The binder, an antibody Fv, covers a surface of a PqqD family protein from Pseudorhodoplanes sp. that runs from strands and their connecting loops onto a helical face. Small nonpolar residues, exposed aromatic rings and acidic side chains share this surface.

Target sequence: MSVTAVGTTGVGVTVDSVLVRDMTVAAAPIDSGVAVLDLRAGNYVALNAVAGEIWFMLSEPRRVNEIFDILAADYGVGRATLLRDVLPFLQTLVDKRLVRPLDRSEIR

Starting design: VH: EVKLQESGPSLVKPSQTLSLTCSVTGDSITRGFWSWIRQFPGNRLEYMGFVTRTGITQYNPSLKSRISITRDTSKNQYYLDLNSVTTEDTAVYYCANLNRGYWGQGTTVTVSS VL: DIELTQSPATLSVTPGNSVSISCRASQSVALSGDMHILFWYQQKSHESPRLLIKYASERVSGIPSRFSGSGSGTDFTLSINSVETEDLAVYFCQQSLDFPYTFGGGTKLEIK

Structure prediction before any mutation:
């Protein structure tokens, strides 16, 4: 279990969060995944195959639980693994401003 | 050695659905973006779209809602359905994985009355 | 869509001479300053395309060293040093930076 954000930090990603990637962020498929430009660091981040699929899932708004359902069905992973590994990954993408949570006014 | 092989009809009537199968051997379709690409008479290539292992797709807007790409991981196959074809859809159809440089042999599909 | 314009449309060359094929993109295909999501393909008659160069300049394993790629941003070149008769083909550039991914119109290399 990696260090995770506590309830006292800024925007916390939860399983009920609706996320969408920033379509202005440059990204491209590469040999084994997806390369995404990290504008704040001025370099790219290589996403592995699973992370790259999540990146493309976020080409439209998606609830985190929906991402979990897709991954569980196709990779056979349990919810504990998704919470431990995927939720912090999504939080990292939000913290880097590569992905943003939609607020209630954007969700209908 | 990875091999991709297209199969399906070579002649389709206008307004019908073109359905093709890509069979993959020597690798599992669990990685990458499994694509359909077509080449019109005169050599112009058009990227149609892809499907991933989890069924995530992205389609060329030029094909709008006419295109569907699906997969069956247990058969190591993925599929193209192109609805409401016209003679403008006559082309050689390739299955491909561009990231890995894999292409099938191509299958010629003619749309004609 | 990122349009890729190749020039010339046709090249005629005597074997042993060198040629260059240009690909111009309507907007940058650079993911970063050193990483260009641009590829070169060779297609011989009645064959499927064969990947030669990835990321603008990286030759694929097994491709002869007479093939090389260069360029950045929007302007790219495929060079063939000492053309051989087996190099008779159509050559395409291709970008995967921005969806839909696109191909150039092709350059036909003919042998004199």
């Amino acid at each position: 279990m990696s260090v995770t954000a506590v309830g006292t930090t800024g925007v916390g990603v939860t399983v009920d969060s609706v996320l969408v990637r920033d379509m202005t962020v440059a990204a491209a498929p590469i040999d084994s995944g997806v390369a995404v430009l990290d504008l704040r660091a001025g370099n790219y981040v290589a996403l592995n195959a699973v992370a790259g699929e999540i990146w493309f899932m976020l080409s439209e708004p998606r609830r985190v639980n929906e991402i979990f359902d897709i991954l569980a069905a196709d990779y056979g992973v349990g919810r504990a693994t998704l919470l431990r590994d995927v939720l912090p990954f999504l939080q990292t993408l939000v913290d880097k401003r590569l992905v943003r949570p939609l607020d209630r006014s954007e969700i209908r | 050695e990875v091999k991709l092989q297209e199969s399906g009809p070579s002649l389709v009537k206008p307004s019908q659905t073109l359905s093709l199968t890509c069979s993959v051997t020597g690798d599992s379709i669990t990685r990458g973006f499994w694509s359909w690409i077509r080449q019109f008479p005169g050599n112009r290539l058009e990227y149609m779209g892809f499907v991933t292992r989890t069924g995530i797709t992205q389609y060329n807007p030029s094909l709008k809602s006419r295109i569907s790409i699906t997969r069956d991981t247990s058969k190591n196959q993925y599929y193209l359905d192109l609805n409401s074809v016209t003679t403008e859809d006559t082309a050689v159809y390739y299955c491909a994985n561009l990231n890995r440089g894999y292409w099938g042999q191509g299958t010629t599909v003619t749309v004609s009355s | 869509d990122i349009e890729l314009t190749q020039s010339p449309a046709t090249l005629s060359v005597t074997p042993g001479n060198s040629v260059s094929i240009s690909c111009r993109a309507s907007q940058s295909v650079a993911l970063s300053g050193d990483m260009h999501i641009l590829f070169w393909y060779q297609q011989k008659s009645h064959e499927s395309p064969r990947l030669l160069i990835k990321y603008a300049s990286e030759r694929v394993s097994g491709i002869p060293s007479r093939f090389s790629g260069s360029g950045s941003g929007t302007d790219f070149t495929l060079s063939i040093n000492s053309v051989e008769t087996e190099d008779l083909a159509v050559y395409f550039c291709q970008q995967s930076l921005d969806f839909p991914y696109t191909f150039g119109g092709g350059t036909k290399l003919e042998i004199k």

HC and LC denote the binder's heavy and light chains, numbered sequentially rather than by an antibody scheme. Every structure, and every gain, loss or tie reported here, is a computational estimate rather than a measurement.

## Candidate 1: HC 56, LC 101

With leucine in place of HC Ile56 and valine in place of LC Tyr101, predicted binding falls sharply. In the starting design, Ile56 in CDR-H2 rests against target Phe56 and Met57, and Tyr101 in CDR-L3 against target Pro29. Either nonpolar fit may suffer, but no reliable complex emerges to distinguish them.

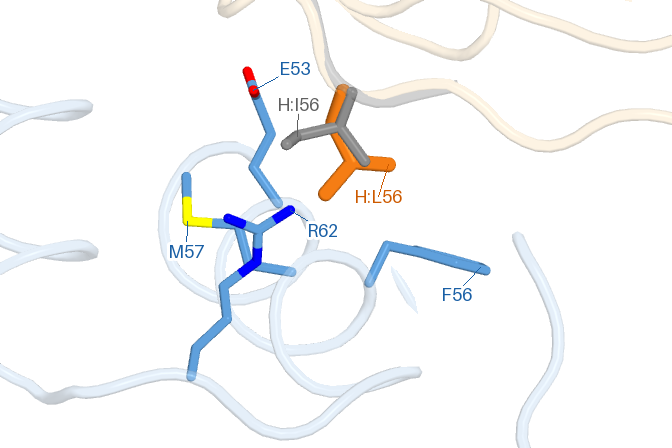
Leucine in place of HC Ile56, overlaid on the earlier pose near target Phe56 and Met57 (old side chain gray, new orange, target blue). Only one of the repeated predictions is pictured each time, with dashes for its possible hydrogen bonds; a bond that most other predictions lack is treated as absent in the text.

## Candidate 2: HC 52 and 56

Phenylalanine in place of HC Thr52, with glutamate in place of HC Ile56, gives much poorer predicted binding. The pose is uncertain. Phenylalanine cannot reproduce the threonine's hydrogen bond to target Glu53, and glutamate brings negative charge to a nonpolar patch near that acid.

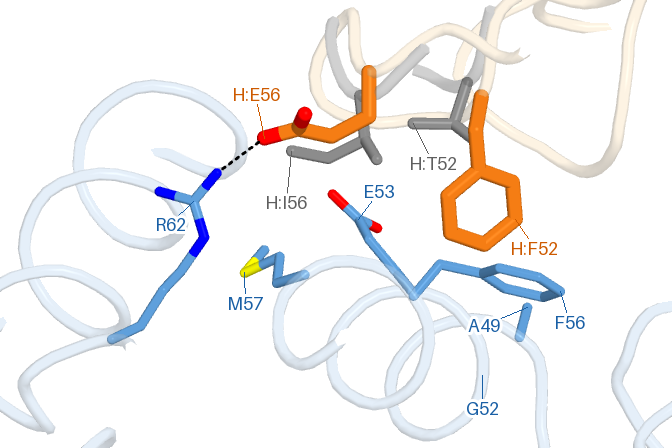
Phenylalanine in place of HC Thr52 and glutamate in place of HC Ile56, near target Glu53, Phe56 and Met57.

## Candidate 3: HC 52

With arginine alone in place of HC Thr52, the modelled association improves. A salt bridge to target Glu53 replaces the hydrogen bond, and the longer side chain also reaches target Phe56. This pairing of charge and packing apparently outweighs the loss of a salt bridge between HC Arg71 and target Asp74. The candidate becomes the working design.

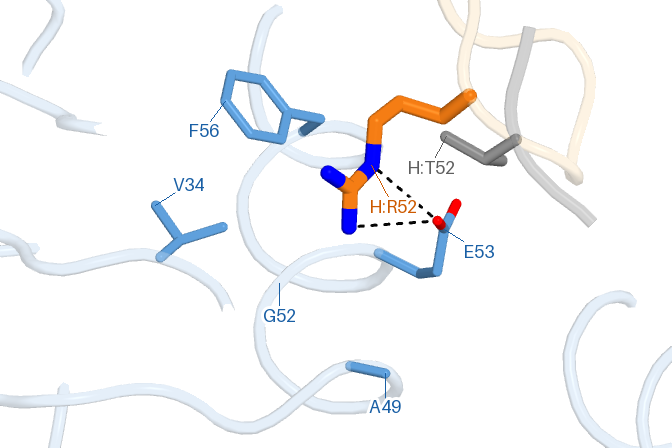
Arginine in place of HC Thr52, near target Glu53 and Phe56.

## Candidate 4: LC 31, 33 and 60

With tryptophan in place of LC Leu31, isoleucine in place of LC Gly33 and leucine in place of LC Val60, predicted recognition is far poorer than in the working design. Of the original residues, only Leu31 in CDR-L1 steadily contacts the target, at Ala35, Leu37 and Tyr44. All three substitutions add bulk, but without a dependable pose the cause is unresolved.

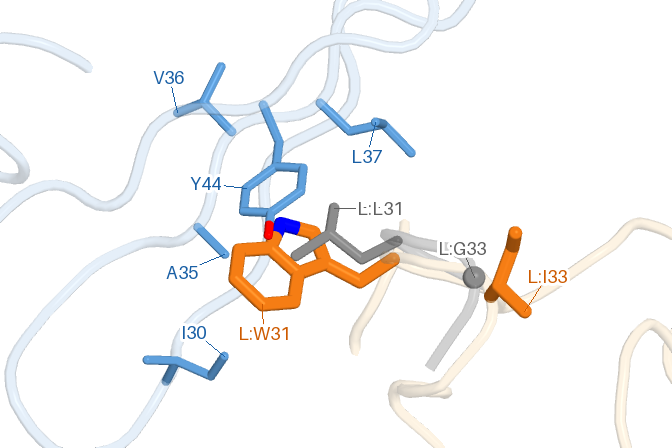
Tryptophan in place of LC Leu31 and isoleucine in place of LC Gly33, near target Ala35, Leu37 and Tyr44.

## Candidate 5: HC 33 and 52

Given leucine in place of HC Phe33 and lysine in place of HC Arg52, computed binding drops steeply. In CDR-H1, leucine still touches target Pro29 and Phe56 but misses Val34. Lysine keeps the salt bridge to target Glu53 without packing against it. Retaining hydrophobicity and charge seems insufficient when the side chains cover less surface.

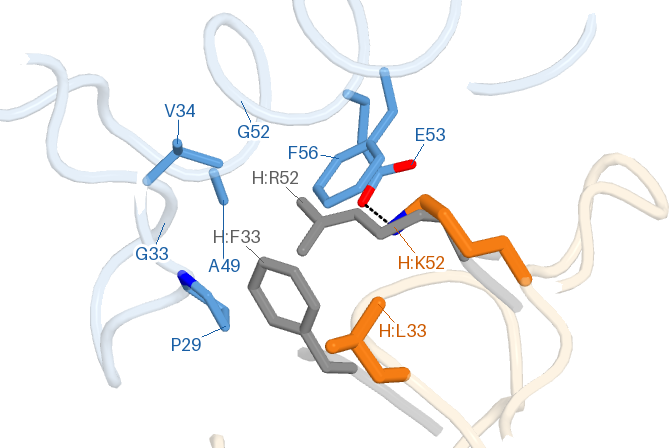
Leucine in place of HC Phe33 and lysine in place of HC Arg52, near target Val34, Glu53 and Phe56.

## Candidate 6: HC 31, LC 31 and 36

Asparagine in place of HC Arg31, tryptophan in place of LC Leu31 and asparagine in place of LC His36 together improve predicted binding. Where the arginine had no steady partner, HC Asn31 hydrogen-bonds to target Tyr75 and the Ala49 backbone. The tryptophan keeps target Ala35 and Tyr44, trades Leu37 for Val45 and Ala46, and hydrogen-bonds to the Val36 backbone. LC 36 stays off the interface. All three are carried forward, their separate contributions unresolved by this comparison.

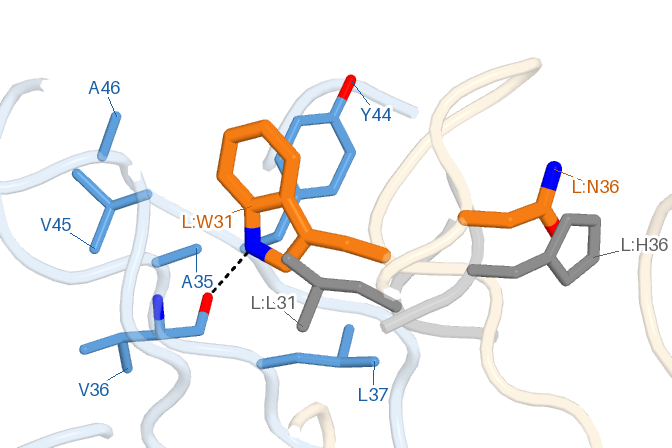
Tryptophan in place of LC Leu31 and asparagine in place of LC His36, with target Val36, Tyr44 and Val45.

## Candidate 7: HC 33 and 53

With methionine in place of HC Phe33 and asparagine in place of HC Arg53, the modelled association deteriorates greatly. No convincing pose is found. Flexible methionine may poorly replace a ring spanning target Ala28, Pro29, Val34 and Phe56, while asparagine may fall short of the target Asp74 backbone, which arginine hydrogen-bonds.

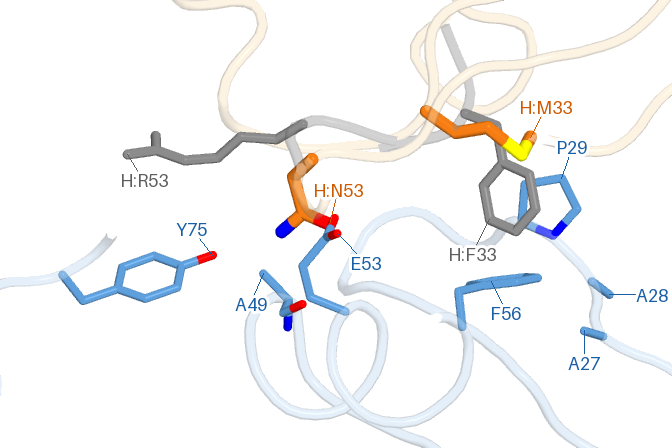
Methionine in place of HC Phe33 and asparagine in place of HC Arg53, overlaid on the earlier pose near target Pro29, Phe56 and Tyr75.

## Candidate 8: HC 31 and 99

With proline in place of HC Asn31 and glycine in place of HC Asn99, predicted recognition roughly equals that of the working design. Proline loses both hydrogen bonds but still lies against target Ala49 and Glu53. In CDR-H3, glycine exchanges bonds to the target Ile30 and Gly33 backbones for a main-chain bond to Asp31. The asparagines appear replaceable as a pair, although the working design keeps them.

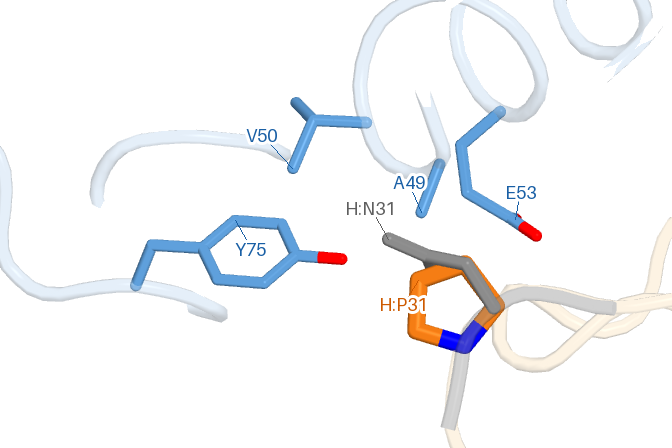
Proline in place of HC Asn31, near target Ala49, Glu53 and Tyr75.

## Candidate 9: HC 53 and 100, LC 54

Given serine in place of HC Arg53, methionine in place of HC Arg100 and asparagine in place of LC Lys54, predicted binding goes down sharply. Three positive charges leave an acidic surface, including the lysine that pairs with target Asp31 and the Arg100 that grazes it. Weaker electrostatic attraction is plausible, though the complex cannot be placed reliably.

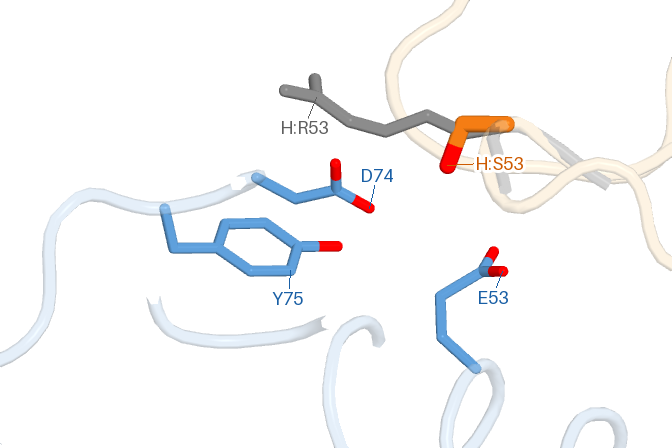
Serine in place of HC Arg53, overlaid on the earlier pose near target Glu53, Asp74 and Tyr75.

## Candidate 10: LC 32

Isoleucine in place of LC Ser32 gives far poorer computed binding. The serine sits against target Tyr44, and a larger, branched side chain may crowd that ring or distort CDR-L1. The substitution alone accounts for the loss, but the uncertain pose leaves the mechanism open.

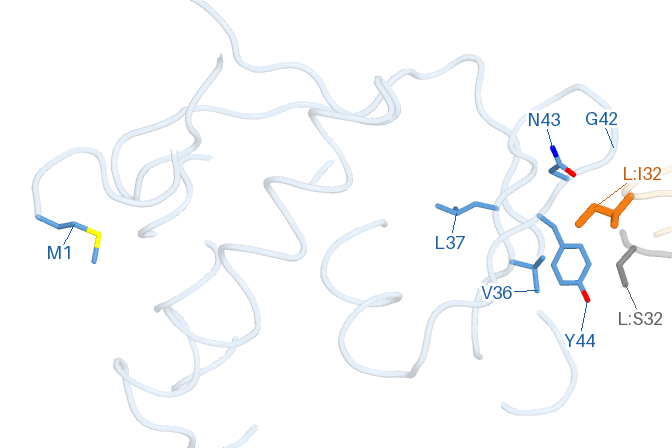
Isoleucine in place of LC Ser32, near target Asn43 and Tyr44.

## Candidate 11: LC 31

With phenylalanine in place of LC Trp31, the modelled association deteriorates. The smaller ring contacts target Ala35, Val36, Leu37 and Tyr44, but loses Val45 and Ala46 and cannot donate the hydrogen bond. Aromatic character alone seems not to be enough.

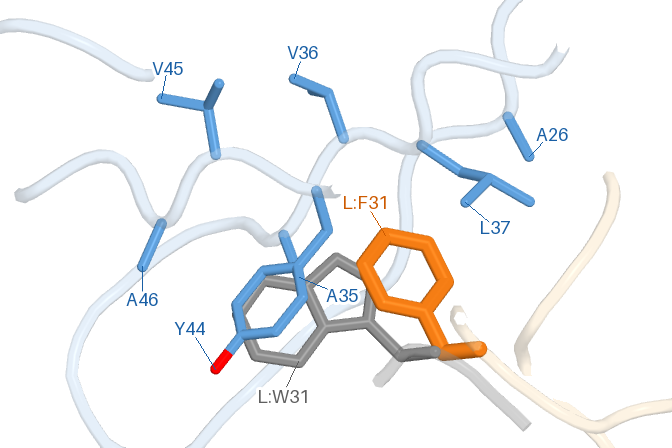
Phenylalanine in place of LC Trp31, near target Ala35, Val36 and Tyr44.

## Candidate 12: LC 31

With leucine back in place of LC Trp31, predicted recognition is poorer than in the working design. Contact returns to target Ala35, Leu37 and Tyr44, without the wider reach or hydrogen bond. This reversion isolates a contribution from tryptophan in candidate 6, probably through its broad indole ring.

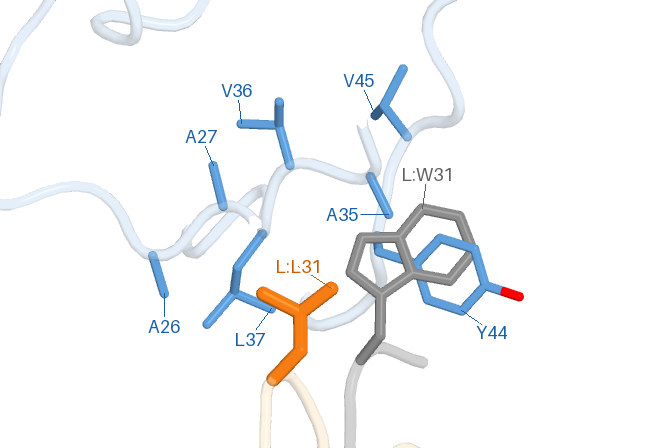
Leucine in place of LC Trp31, near target Ala35, Leu37 and Tyr44.

## Candidate 13: HC 54 and 56, LC 55

Given asparagine in place of HC Thr54, tyrosine in place of HC Ile56 and phenylalanine in place of LC Tyr55, predicted binding falls heavily. No trustworthy pose results. Phenylalanine lacks the hydroxyl available to bond with target Asp31, while the HC substitutions may disturb the threonine's hydrogen bond to target Glu53 and crowd target Phe56.

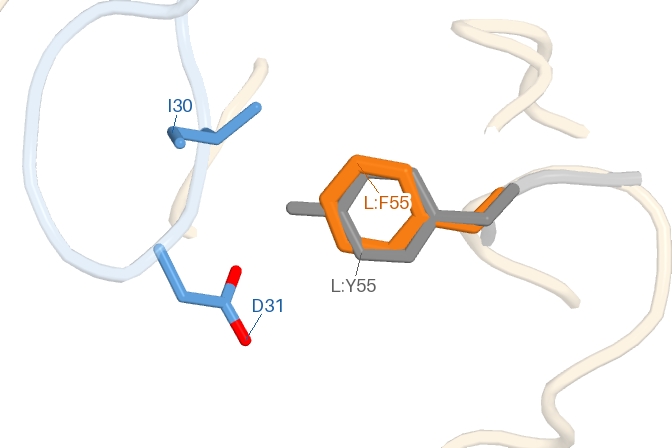
Phenylalanine in place of LC Tyr55, overlaid on the earlier pose near target Ile30 and Asp31.

## Candidate 14: LC 37, 96 and 98

Leucine in place of LC Ile37, threonine in place of LC Ser96 and serine in place of LC Asp98 give poorer predicted binding. Leucine only brushes target Ala28, where isoleucine packed, and serine loses the aspartate's contact with target Ala26. Threonine preserves contact with target Pro29. Looser packing along this stretch is one possible explanation.

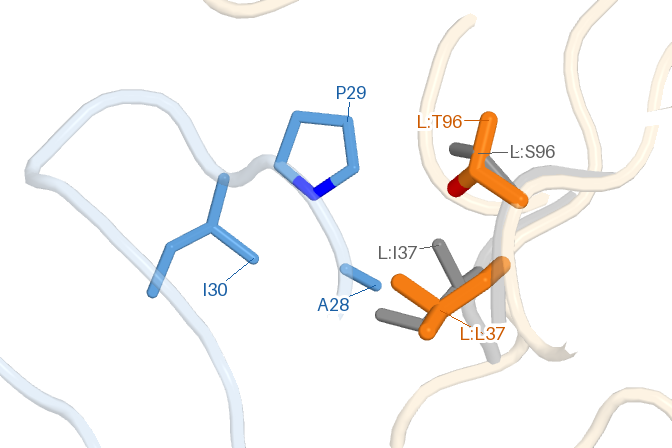
Leucine in place of LC Ile37 and threonine in place of LC Ser96, near target Ala28 and Pro29.

## Candidate 15: HC 33 and 54

With isoleucine in place of HC Phe33 and arginine in place of HC Thr54, the modelled association deteriorates severely. The pose is unreliable. Arginine complements target Glu53 in charge but may not fit the threonine's space. Every candidate lacking Phe33 has fared badly, though each also carries another substitution.

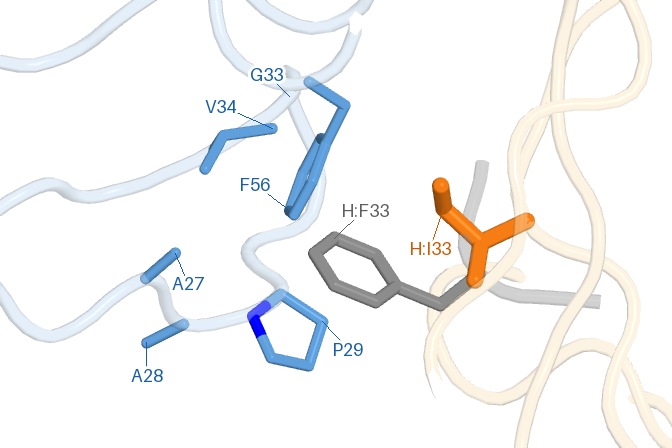
Isoleucine in place of HC Phe33, overlaid on the earlier pose near target Pro29, Val34 and Phe56.

## Candidate 16: LC 33 and 37

With isoleucine in place of LC Gly33 and glycine in place of LC Ile37, predicted recognition improves over the working design. The new isoleucine merely grazes target Gly42, and glycine gives up contact with target Ala28. LC Trp31, however, now reaches target Ala28 and Ile30, losing its hydrogen bond to Val36. Removing the side chain at LC 37 may let the indole settle differently, although neither substitution is isolated. Both are carried forward. Candidate 4 also contained LC Trp31 and Ile33, so its loss probably reflects LC Leu60 or the different surrounding residues.

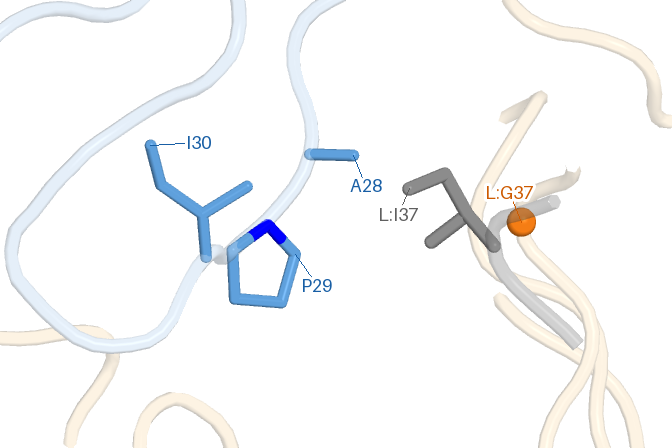
Glycine in place of LC Ile37, near target Ala28, Pro29 and Ile30.

## Candidate 17: HC 99, LC 97 and 101

Given aspartate in place of HC Asn99, tyrosine in place of LC Leu97 and isoleucine in place of LC Tyr101, computed binding drops sharply. With no credible pose, the reasons are tentative. Aspartate cannot donate the asparagine's hydrogen bonds and brings negative charge near target Asp31. Isoleucine removes the tyrosine that bonds to the target Ala27 backbone and covers Pro29, while LC 97 gains bulk where leucine only skimmed the target.

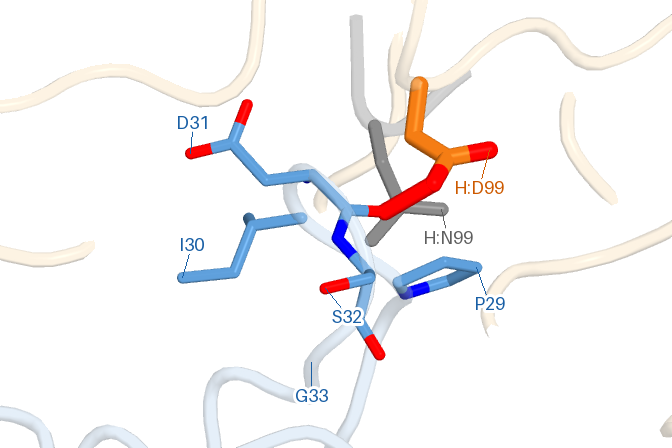
Aspartate in place of HC Asn99, near target Ile30, Asp31 and Gly33.

## The resulting design and its target

Candidate 16 is the best design overall, with a confidently modelled interface and far better predicted binding than the start. It carries HC Asn31 and Arg52, and LC Trp31, Ile33, Asn36 and Gly37.

Final sequence: VH: EVKLQESGPSLVKPSQTLSLTCSVTGDSITNGFWSWIRQFPGNRLEYMGFVRRTGITQYNPSLKSRISITRDTSKNQYYLDLNSVTTEDTAVYYCANLNRGYWGQGTTVTVSS VL: DIELTQSPATLSVTPGNSVSISCRASQSVAWSIDMNGLFWYQQKSHESPRLLIKYASERVSGIPSRFSGSGSGTDFTLSINSVETEDLAVYFCQQSLDFPYTFGGGTKLEIK

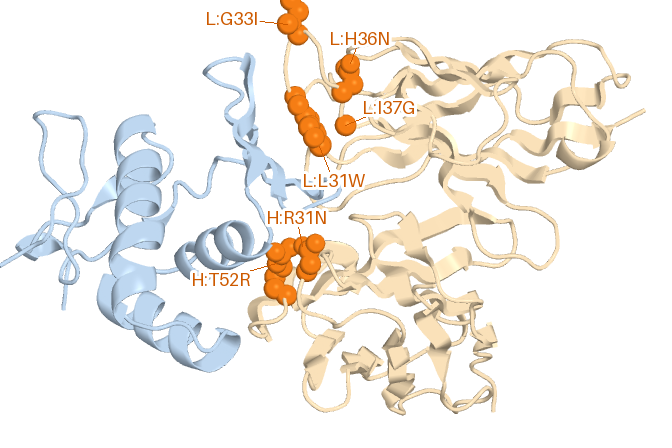
The final complex, with the target pale blue, the binder pale orange and side chains differing from the start as orange spheres.

The predictions most directly favor arginine at HC 52, pairing with target Glu53 while packing on Phe56, and tryptophan at LC 31, spread over the target strands around Ala35 and Tyr44. Glycine at LC 37 is favored together with isoleucine at LC 33.

On less direct evidence, they favor aromatic rings at HC 33 and LC 101 around target Pro29, and isoleucine at HC 56 against target Phe56 and Met57. The acidic target residues appear to suit hydrogen-bond donors and positive charge: HC Thr54 at Glu53, HC Arg53 at the Asp74 backbone, and LC Lys54 and Tyr55 at Asp31.

The predictions discourage isoleucine at LC 32 and smaller side chains at LC 31. Combined substitutions also caution against removing those aromatic rings, stripping positive charge, or adding acids near target Asp31 and Glu53.